The target is an SseB protein N-terminal domain-containing protein from an unclassified Microbacterium.

Target sequence: MRSRASGTGVIIPPFLYLPVREGAGTGRYAEMRRIPDGRQALIAFTALDRLADGCGLEQPWIVVQTDALGYLKTEQPFDLVLFDPTFADHLTHEGRLL

Starting nanobody, numbered sequentially like the target: QVQLVETGGGLVQAGGSLRLSCAASGNTSSIQTMGWYRQAPGKQRELVAAIFNSGRAYYADSVQGRFTISRDNAKNAVYLQMNSLTPEDTAVYFCNAVSGRLTGITPQTRYWGQGTQVTVSS

Predicted complex (target, then binder):
Amino acid sequence: MRSRASGTGVIIPPFLYLPVREGAGTGRYAEMRRIPDGRQALIAFTALDRLADGCGLEQPWIVVQTDALGYLKTEQPFDLVLFDPTFADHLTHEGRLL
Amino acid sequence: QVQLVETGGGLVQAGGSLRLSCAASGNTSSIQTMGWYRQAPGKQRELVAAIFNSGRAYYADSVQGRFTISRDNAKNAVYLQMNSLTPEDTAVYFCNAVSGRLTGITPQTRYWGQGTQVTVSS
């Protein structure tokens, strides 16, 4: 997975596209990945076509206003945000993240 | 709520061309992508082409170089130009729109047209 961490020279737009998966009940959960140092990363995209490049054209997503990330963090804790990551082919299936 | 209406399907001989049109109406301001899927008898529905608000387009491998998706933002319409058609392109073609409002935390919503039949004879 290749990506850029928050604050590394990327201008953060007012809203982000977050890949999600269906959870128990009717809940949708933002995609998270553990990075090698053990921290939990929120997967986020600055544009929808970048989400399609990274995850695939069938990837479910939500729009989140950037100033609402604090609220999201209380519901789904994370340590950092990875912006516009790419994933190796074996980490996706049928146009979505595994 | 978004409504999608497809037009332009029909019968065409192999090697021929067709242009499909899809007009969106209703709450169209939140549309983020539009595209075309197709479903042949006995097969799963498959993505044919998609176009994003940026204007960037994606194509299935089977149609790359033969089909072109385009859009007219003023009309909230998307078009699929289909050239060099073969009998394997025979299917019902469905317009698709994916919306998401840029406010708060908003999930995507998918909308589908009724479908338009494309039949390519040999």
């Amino acid at each position: 997975m290749r990506s850029r961490a928050s604050g590394t020279g990327v201008i953060i737009p007012p809203f982000l596209y977050l890949p999600v998966r269906e959870g128990a009940g009717t809940g949708r959960y933002a995609e998270m990945r553990r990075i090698p140092d053990g921290r939990q990363a929120l997967i986020a995209f600055t544009a929808l076509d970048r989400l399609a490049d990274g995850c695939g054209l069938e990837q479910p997503w939500i729009v989140v206003q950037t100033d609402a990330l604090g609220y999201l963090k209380t519901e789904q804790p994370f340590d950092l945000v990875l912006f516009d990551p790419t994933f190796a082919d074996h980490l996706t299936h049928e146009g979505r993240l595994l | 709520q978004v409504q999608l209406v497809e037009t332009g399907g029909g019968l065409v001989q192999a090697g021929g061309s067709l242009r499909l049109s899809c007009a969106a109406s209703g709450n169209t301001s939140s549309i983020q992508t539009m595209g075309w899927y197709r479903q042949a008898p006995g097969k799963q529905r498959e993505l044919v082409a998609a176009i994003f608000n940026s204007g960037r387009a994606y194509y299935a491998d089977s149609v790359q170089g033969r089909f072109t998706i385009s859009r007219d933002n003023a009309k909230n319409a998307v078009y699929l130009q289909m050239n060099s058609l073969t009998p394997e392109d025979t299917a019902v073609y469905f317009c698709n729109a994916v919306s998401g409002r840029l406010t708060g935390i908003t999930p995507q919503t998918r909308y589908w047209g009724q479908g338009t039949q494309v039949t390519v004879s040999s």

All structures and binding outcomes here are predicted, not measured.

What is modeled first is the binder mutant Tyr58→Asn + Ser99→Tyr + Arg101→Tyr + Gln108→Pro, and it appears to impair binding severely. No reliable pose emerges. In the starting design, Tyr58 of CDR2 hydrogen-bonds to target Asp49 and Asp53, while Gln108 of CDR3 pairs backbone to backbone with target Trp61. Asparagine has less reach than tyrosine, and proline lacks a backbone NH, so either could be costly. Ser99 and Arg101 only graze the target.

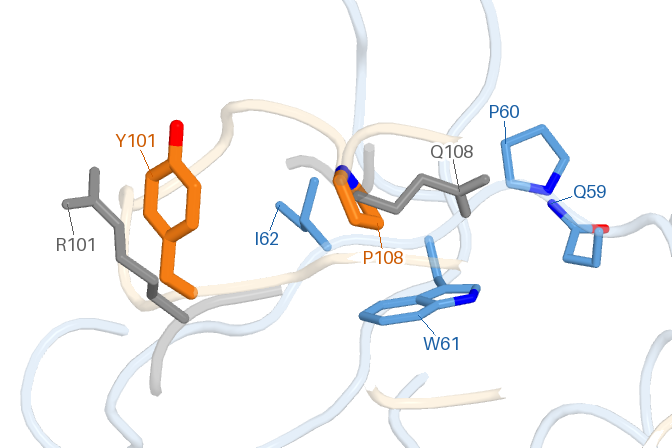
Gln108→Pro and Arg101→Tyr near target Pro60, Trp61 and Ile62, with old side chains in gray, new ones in orange and target residues in blue. The close-ups each come from a single predicted structure, whose polar contacts are dashed; the description keeps to bonds found in a majority of the models.

In the Thr33→Leu + Phe52→Thr + Ser99→Gly + Gly100→Glu mutant, binding is predicted to be weaker than in the running best. Phe52 covers target Leu48, Asp49, Ala52 and Leu57, whereas threonine reaches only Asp49, albeit with a hydrogen bond. In CDR1, residue 33 shifts from target Leu48 to Leu57. Glu100 gains contact with target Val63, but Gly104 loses its hydrogen bonds to target Gln65. Uncovering the hydrophobic Leu48 may be part of the cost.

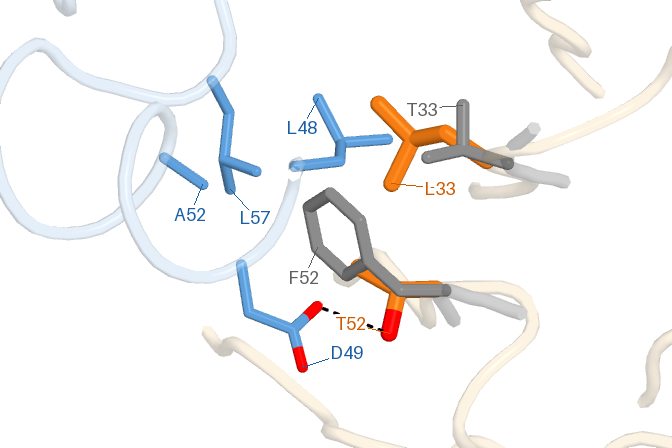
Phe52→Thr and Thr33→Leu beside target Leu48, Asp49, Ala52 and Leu57.

For Tyr58→Phe + Leu102→Ile + Thr103→Ile + Thr106→Val, the model expects binding to fall sharply, and it cannot place the binder with confidence. The substitutions look conservative, yet phenylalanine lacks the hydroxyl that Tyr58 offers target Asp49 and Asp53. In CDR3, isoleucine reshapes a side chain that rests on target Phe15 and Val63, and valine removes a hydroxyl where the backbone pairs with Val63. Their effects cannot be separated.

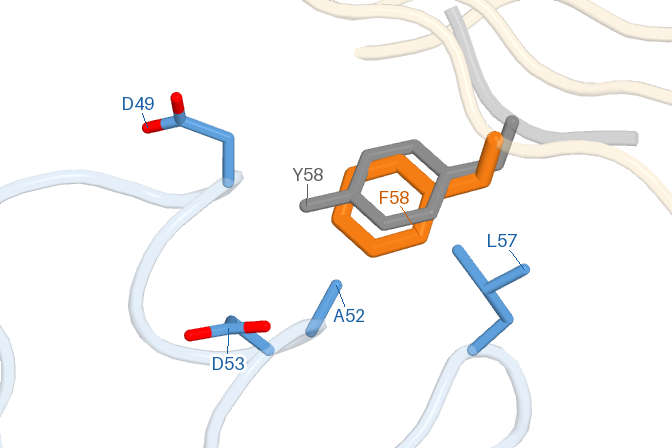
Tyr58→Phe with target Asp49, Ala52, Asp53 and Leu57.

The predicted verdict on Phe52→Leu + Ser54→Thr + Tyr58→Phe is a setback. Leu52 keeps target Leu48 and Asp49 but gives up Ala52 and Leu57, and Thr54 preserves the hydrogen bond to Asp49. Phe58 lies against target Ala52 and Leu57 but no longer hydrogen-bonds to Asp49 or Asp53. The missing hydroxyl is a plausible cause on this acidic helix, although the pose survives without it.

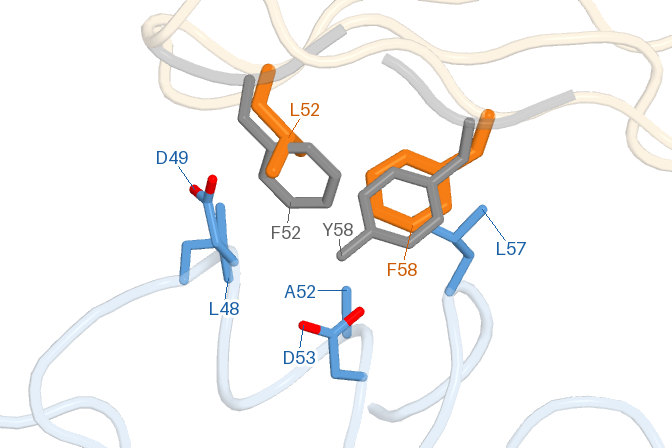
Phe52→Leu and Tyr58→Phe against target Leu48, Asp49, Ala52, Asp53 and Leu57.

Here Thr33→Ile + Ser99→Met + Gly104→Lys + Gln108→Phe lowers predicted binding greatly. No dependable complex is found, so only the old contacts offer clues. Thr33 touches target Leu48, while Gly104 and Gln108 fasten CDR3 to a target strand at Gln65 and Trp61. Phenylalanine is bulkier than glutamine and cannot make its side-chain hydrogen bonds, but any of the substitutions could be responsible.

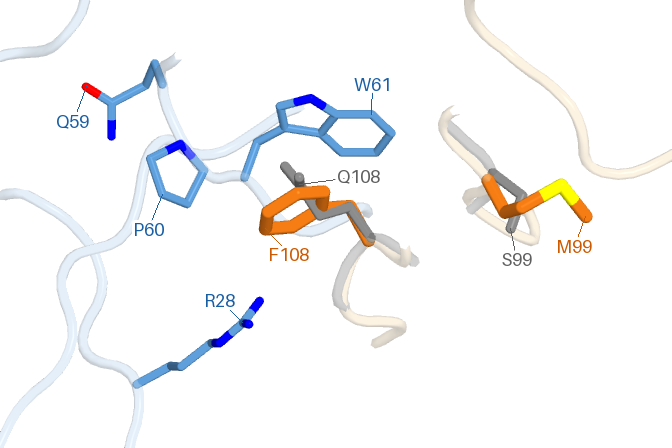
Gln108→Phe and Ser99→Met near target Arg28, Gln59, Pro60 and Trp61.

The binder bearing Tyr58→Leu + Gly104→Leu + Thr106→Phe + Arg110→Tyr is predicted to fall far short of the running best. Its position on the target is uncertain. Leu58 cannot hydrogen-bond to the target's aspartates, and large hydrophobic side chains now occupy positions 104 and 106, whose backbones paired with target Gln65 and Val63. Such pairing requires a close approach, which the added bulk may hinder.

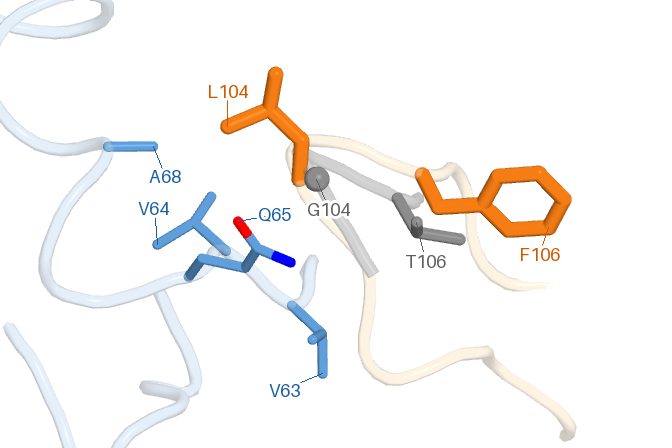
Gly104→Leu and Thr106→Phe along target Val63, Val64, Gln65 and Ala68.

What is modeled in this case is Phe52→Leu + Gly104→Arg + Thr106→Ser, and it appears to enhance binding. Arg104 retains the backbone pairing with target Gln65 and adds packing against Ala68, on the adjoining helix. Ser106 stays paired with target Val63. Leu52 covers less than phenylalanine did, but binder Ala50 now meets target Leu57 and Tyr58 meets Ala52. Binder Arg110 also gains a hydrogen bond to the Leu57 backbone, while Gln108 loses its side-chain hydrogen bonds to target Trp61. The credit belongs to the set, which is carried forward as the running best.

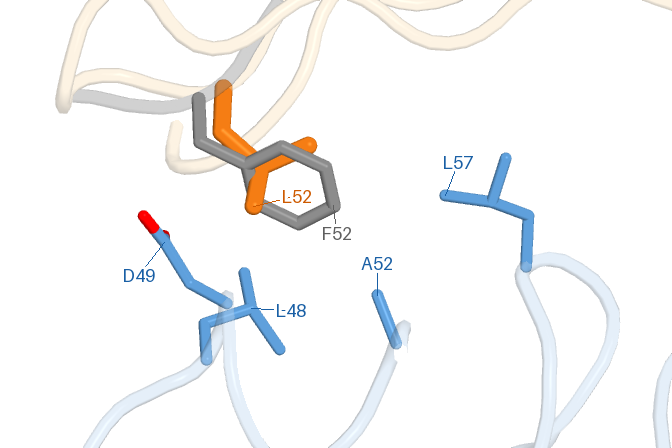
Phe52→Leu facing target Leu48, Asp49, Ala52 and Leu57.

In the Ala50→Trp + Ser99→Val + Arg104→Asn + Ser106→Tyr mutant, the modeled association is much weaker than in the running best. No convincing pose remains. Ala50 already touches target Leu57, so tryptophan may not fit. Asparagine shortens the side chain that lay on target Ala68, and tyrosine could crowd the pairing with Val63.

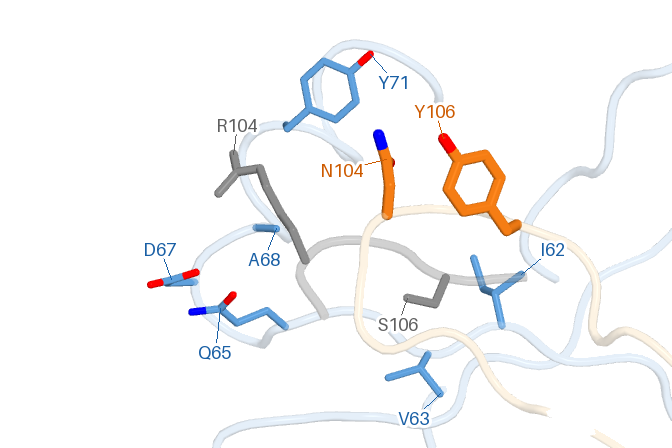
Arg104→Asn and Ser106→Tyr, laid onto the earlier design's pose, near target Val63, Gln65, Ala68 and Tyr71.

For Leu52→Pro + Ser54→Leu + Arg101→Lys + Pro107→Leu, the model expects a steep drop in binding and settles on no clear pose. Proline may distort CDR2 where Leu52 meets target Leu48, and Leu54 puts a hydrocarbon in place of a hydroxyl bonded to target Asp49. Arg101 and Pro107 have little target contact, although the proline could help shape CDR3.

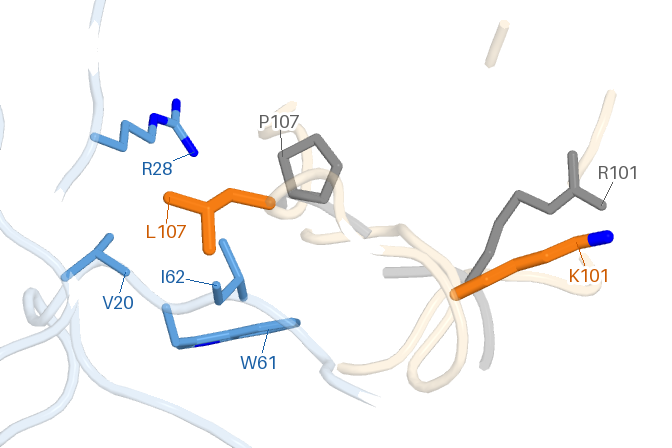
Pro107→Leu and Arg101→Lys, superposed on the earlier design's pose, with target Val20, Arg28, Trp61 and Ile62.

The predicted verdict on Arg104→Pro is a major setback. The backbone hydrogen bond with target Gln65 persists, and binder Gln108 even regains one to target Trp61, but the packing on Ala68 disappears. This lone substitution shows that position 104 matters. Since the original glycine also lacked that packing, proline's rigid ring may do further harm by constraining the loop.

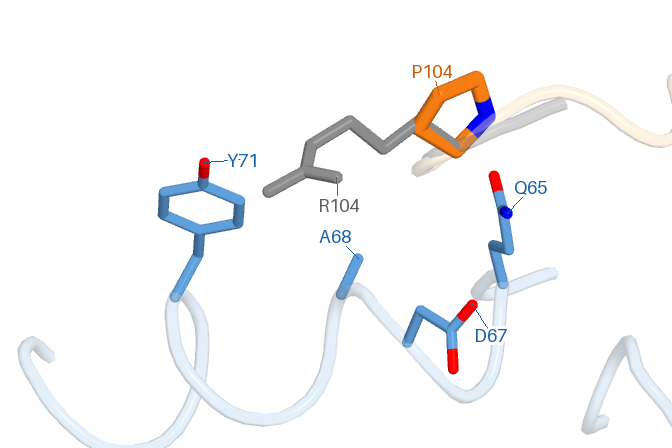
Arg104→Pro beside target Gln65, Asp67, Ala68 and Tyr71.

Here Leu52→Phe + Leu102→Pro + Arg110→Glu lowers predicted binding drastically, leaving the pose unresolved. Phenylalanine at 52 was accommodated in the starting design, so suspicion falls on CDR3. Proline replaces the leucine lying on target Phe15 and Val63. Glutamate cannot donate Arg110's hydrogen bond to the target's Leu57 backbone, and it brings negative charge near target Glu58.

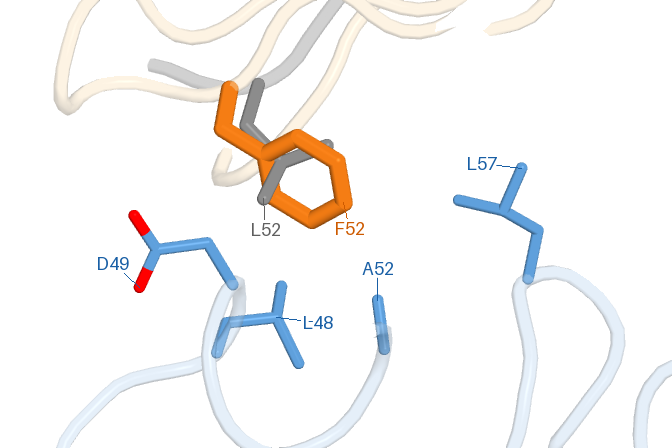
Leu52→Phe with target Leu48, Asp49, Ala52 and Leu57.

The binder bearing Arg104→Tyr + Ser106→Ile + Arg110→Gln is expected to perform far below the running best. It has no well-defined placement. The arginines that touched target Ala68 and Leu57 give way to neutral residues, which may suit this largely acidic surface less well. Isoleucine also puts a larger, nonpolar group at the pairing with target Val63.

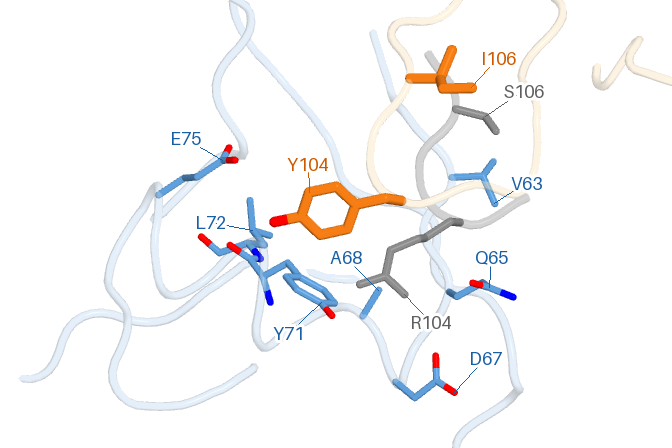
Arg104→Tyr and Ser106→Ile near target Val63, Gln65, Asp67, Ala68 and Tyr71.

What is modeled in this case is Ser54→Ala + Arg56→Phe + Val98→Ile + Ser106→Gly, and it appears to impair binding heavily. No trustworthy pose results. CDR2 loses the hydroxyl bonded to target Asp49 along with the charge that forms a salt bridge with Asp53. In CDR3, isoleucine enlarges a side chain resting on target Trp61, and glycine may loosen the segment paired with Val63.

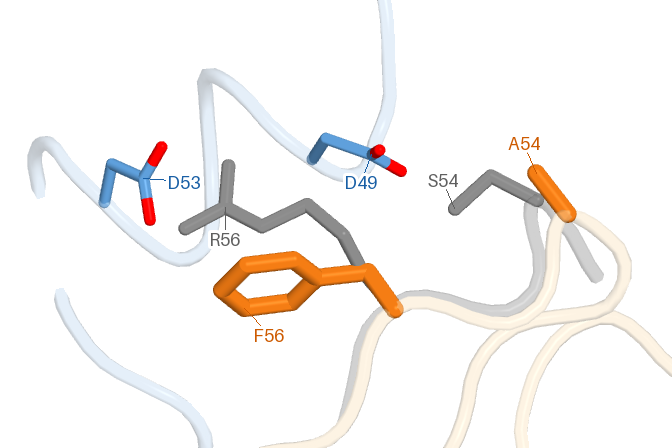
Arg56→Phe and Ser54→Ala, placed on the earlier design's pose, opposite target Asp49 and Asp53.

In the Thr33→Ile mutant, binding is computed to be stronger than in the running best. Thr33 now only brushes target Leu48, whereas isoleucine packs against it. The substitution keeps threonine's branched shape while exchanging the hydroxyl for a larger hydrocarbon group, which probably suits a leucine neighbor. Its earlier appearance in an unsuccessful combination shows how other changes can mask a useful one. This mutant becomes the running best.

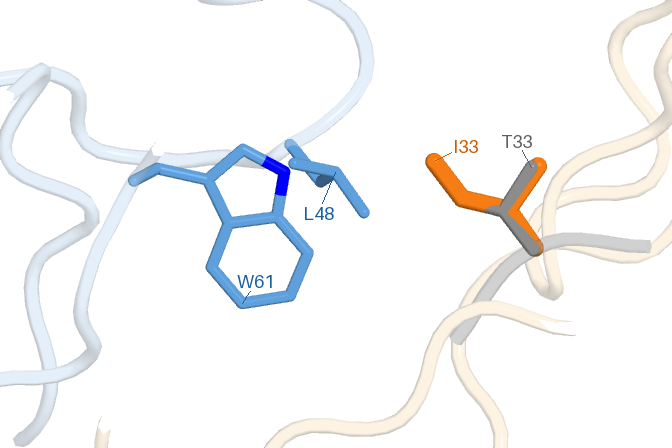
Thr33→Ile next to target Leu48 and Trp61.

For Arg56→Thr, the model expects binding to hold about level. The salt bridge with target Asp53 is exchanged for a hydrogen bond to Asp49, one helical turn away. The new interaction seems to compensate for the old, so positive charge is not essential here. The running best is unchanged.

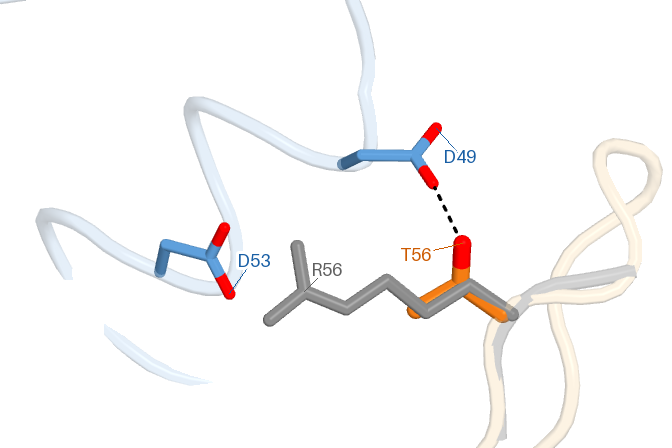
Arg56→Thr facing target Asp49 and Asp53.

The predicted verdict on Arg56→Lys + Arg104→Gln + Ile105→Gln + Arg110→Tyr is a severe setback. The binder finds no secure pose. Lysine keeps the charge facing target Asp53, so the CDR3 changes are likelier causes. They remove the arginines contacting target Ala68 and Leu57, and put a polar amide where Ile105 lay against the ring of target Tyr71.

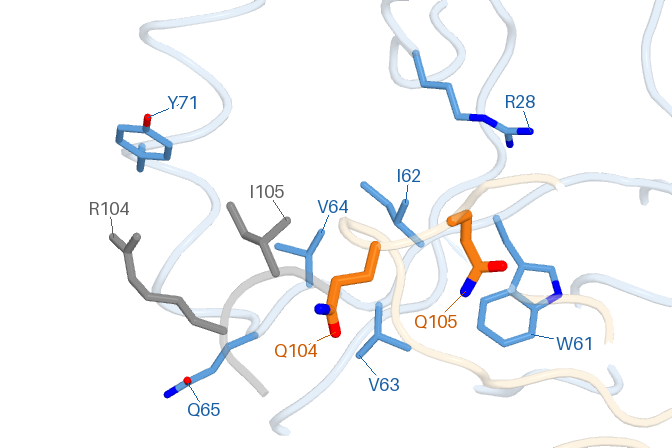
Ile105→Gln and Arg104→Gln, overlaid on the earlier design's pose, near target Val63, Val64, Gln65 and Tyr71.

Here Arg56→Thr + Thr103→Val + Pro107→Glu keeps predicted binding roughly steady. Thr56 again bonds to target Asp49 instead of Asp53. Val103, like the threonine it replaces, only skims target Phe15, Val63 and Gln65. Glu107 makes fuller contact with target Ile62 than proline did, without evident benefit. These positions seem tolerant, and the running best stands.

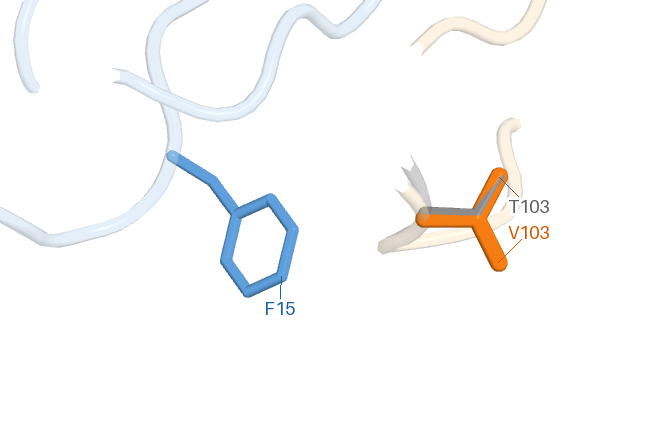
Thr103→Val near target Phe15.

The binder bearing Arg56→Thr + Thr103→Val + Gln108→Ser + Thr109→Lys is predicted to outperform the running best. The first two substitutions have already appeared in a neutral mutant, which points toward the other two. Ser108 gives up contact with target Pro60 but keeps the packing and backbone pairing with Trp61. Its hydroxyl bonds to the Trp61 backbone, and its own backbone gains a hydrogen bond to target Arg28. Lys109 makes no lasting contact, so serine offers the more visible explanation, although neither is tested alone. All four are carried forward.

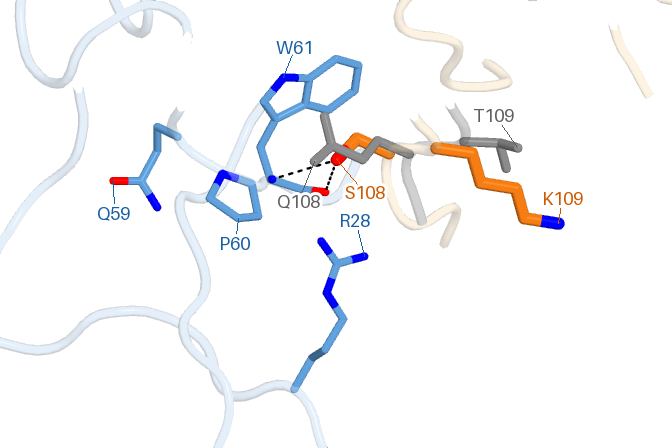
Gln108→Ser and Thr109→Lys beside target Arg28, Gln59, Pro60 and Trp61.

What is modeled in this case is Ser54→His + Tyr58→Arg + Leu102→Ile + Ser108→Asn, and it appears to impair binding profoundly. No credible pose is obtained. The substitutions replace hydroxyls bonded to target Asp49, Asp53 and Trp61, and reshape the contact with Phe15 and Val63. Histidine, arginine and asparagine can all form hydrogen bonds, so geometry may matter as much as polarity.

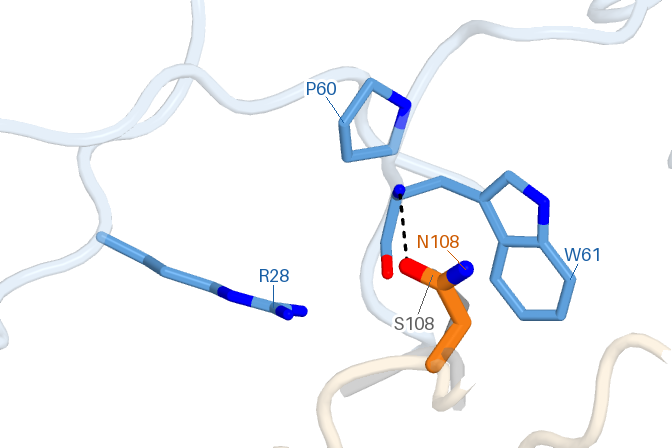
Ser108→Asn with target Arg28, Pro60 and Trp61.

The best design overall carries Thr33→Ile + Phe52→Leu + Arg56→Thr + Thr103→Val + Gly104→Arg + Thr106→Ser + Gln108→Ser + Thr109→Lys. It is predicted to bind far better than the starting nanobody, with a confidently modeled interface in which Arg104 also forms a salt bridge with target Asp67.

Final sequence: QVQLVETGGGLVQAGGSLRLSCAASGNTSSIQIMGWYRQAPGKQRELVAAILNSGTAYYADSVQGRFTISRDNAKNAVYLQMNSLTPEDTAVYFCNAVSGRLVRISPSKRYWGQGTQVTVSS

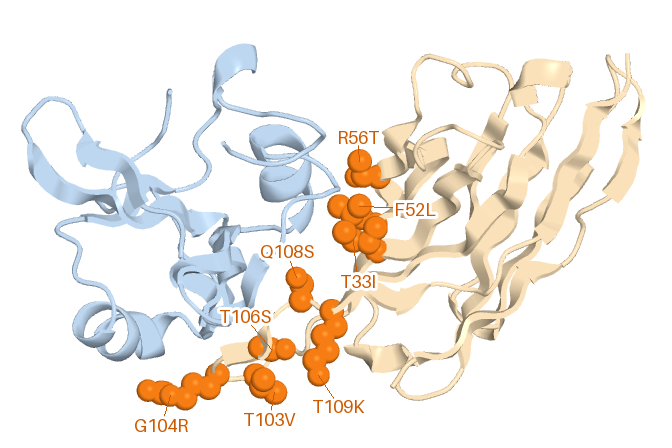
The whole final complex, with the target in pale blue, the binder in pale orange and the side chains that differ from the start as orange spheres.

The predictions favor a binder whose CDR3 runs along the target strand from Trp61 to Gln65, pairing through the backbone at positions 104, 106 and 108. Arginine suits 104, where it reaches target Ala68 and Asp67, and serine suits 106 and 108. Hydrophobic side chains support this pairing: binder Val98 on target Trp61, Leu102 on Phe15 and Val63, and Ile105 on Tyr71.

At the target's acidic helix, the predictions favor hydrophobic cover for Leu48, from binder Ile33 and Leu52, and hydrogen-bond donors for Asp49 and Asp53, from Ser54, Thr56 and Tyr58. Position 56 accepts arginine as well. Binder Leu47, Ala50, Tyr58 and Arg110 surround target Leu57, while Tyr37 hydrogen-bonds to target Glu58 and Gln32 to target Tyr17.

The clearest thing to avoid is proline at binder position 104. The predictions also disfavor bulky nonpolar side chains at 106 and 108, and replacing Tyr58, Leu102 or Arg110, although these warnings rest on mutants with several substitutions at once.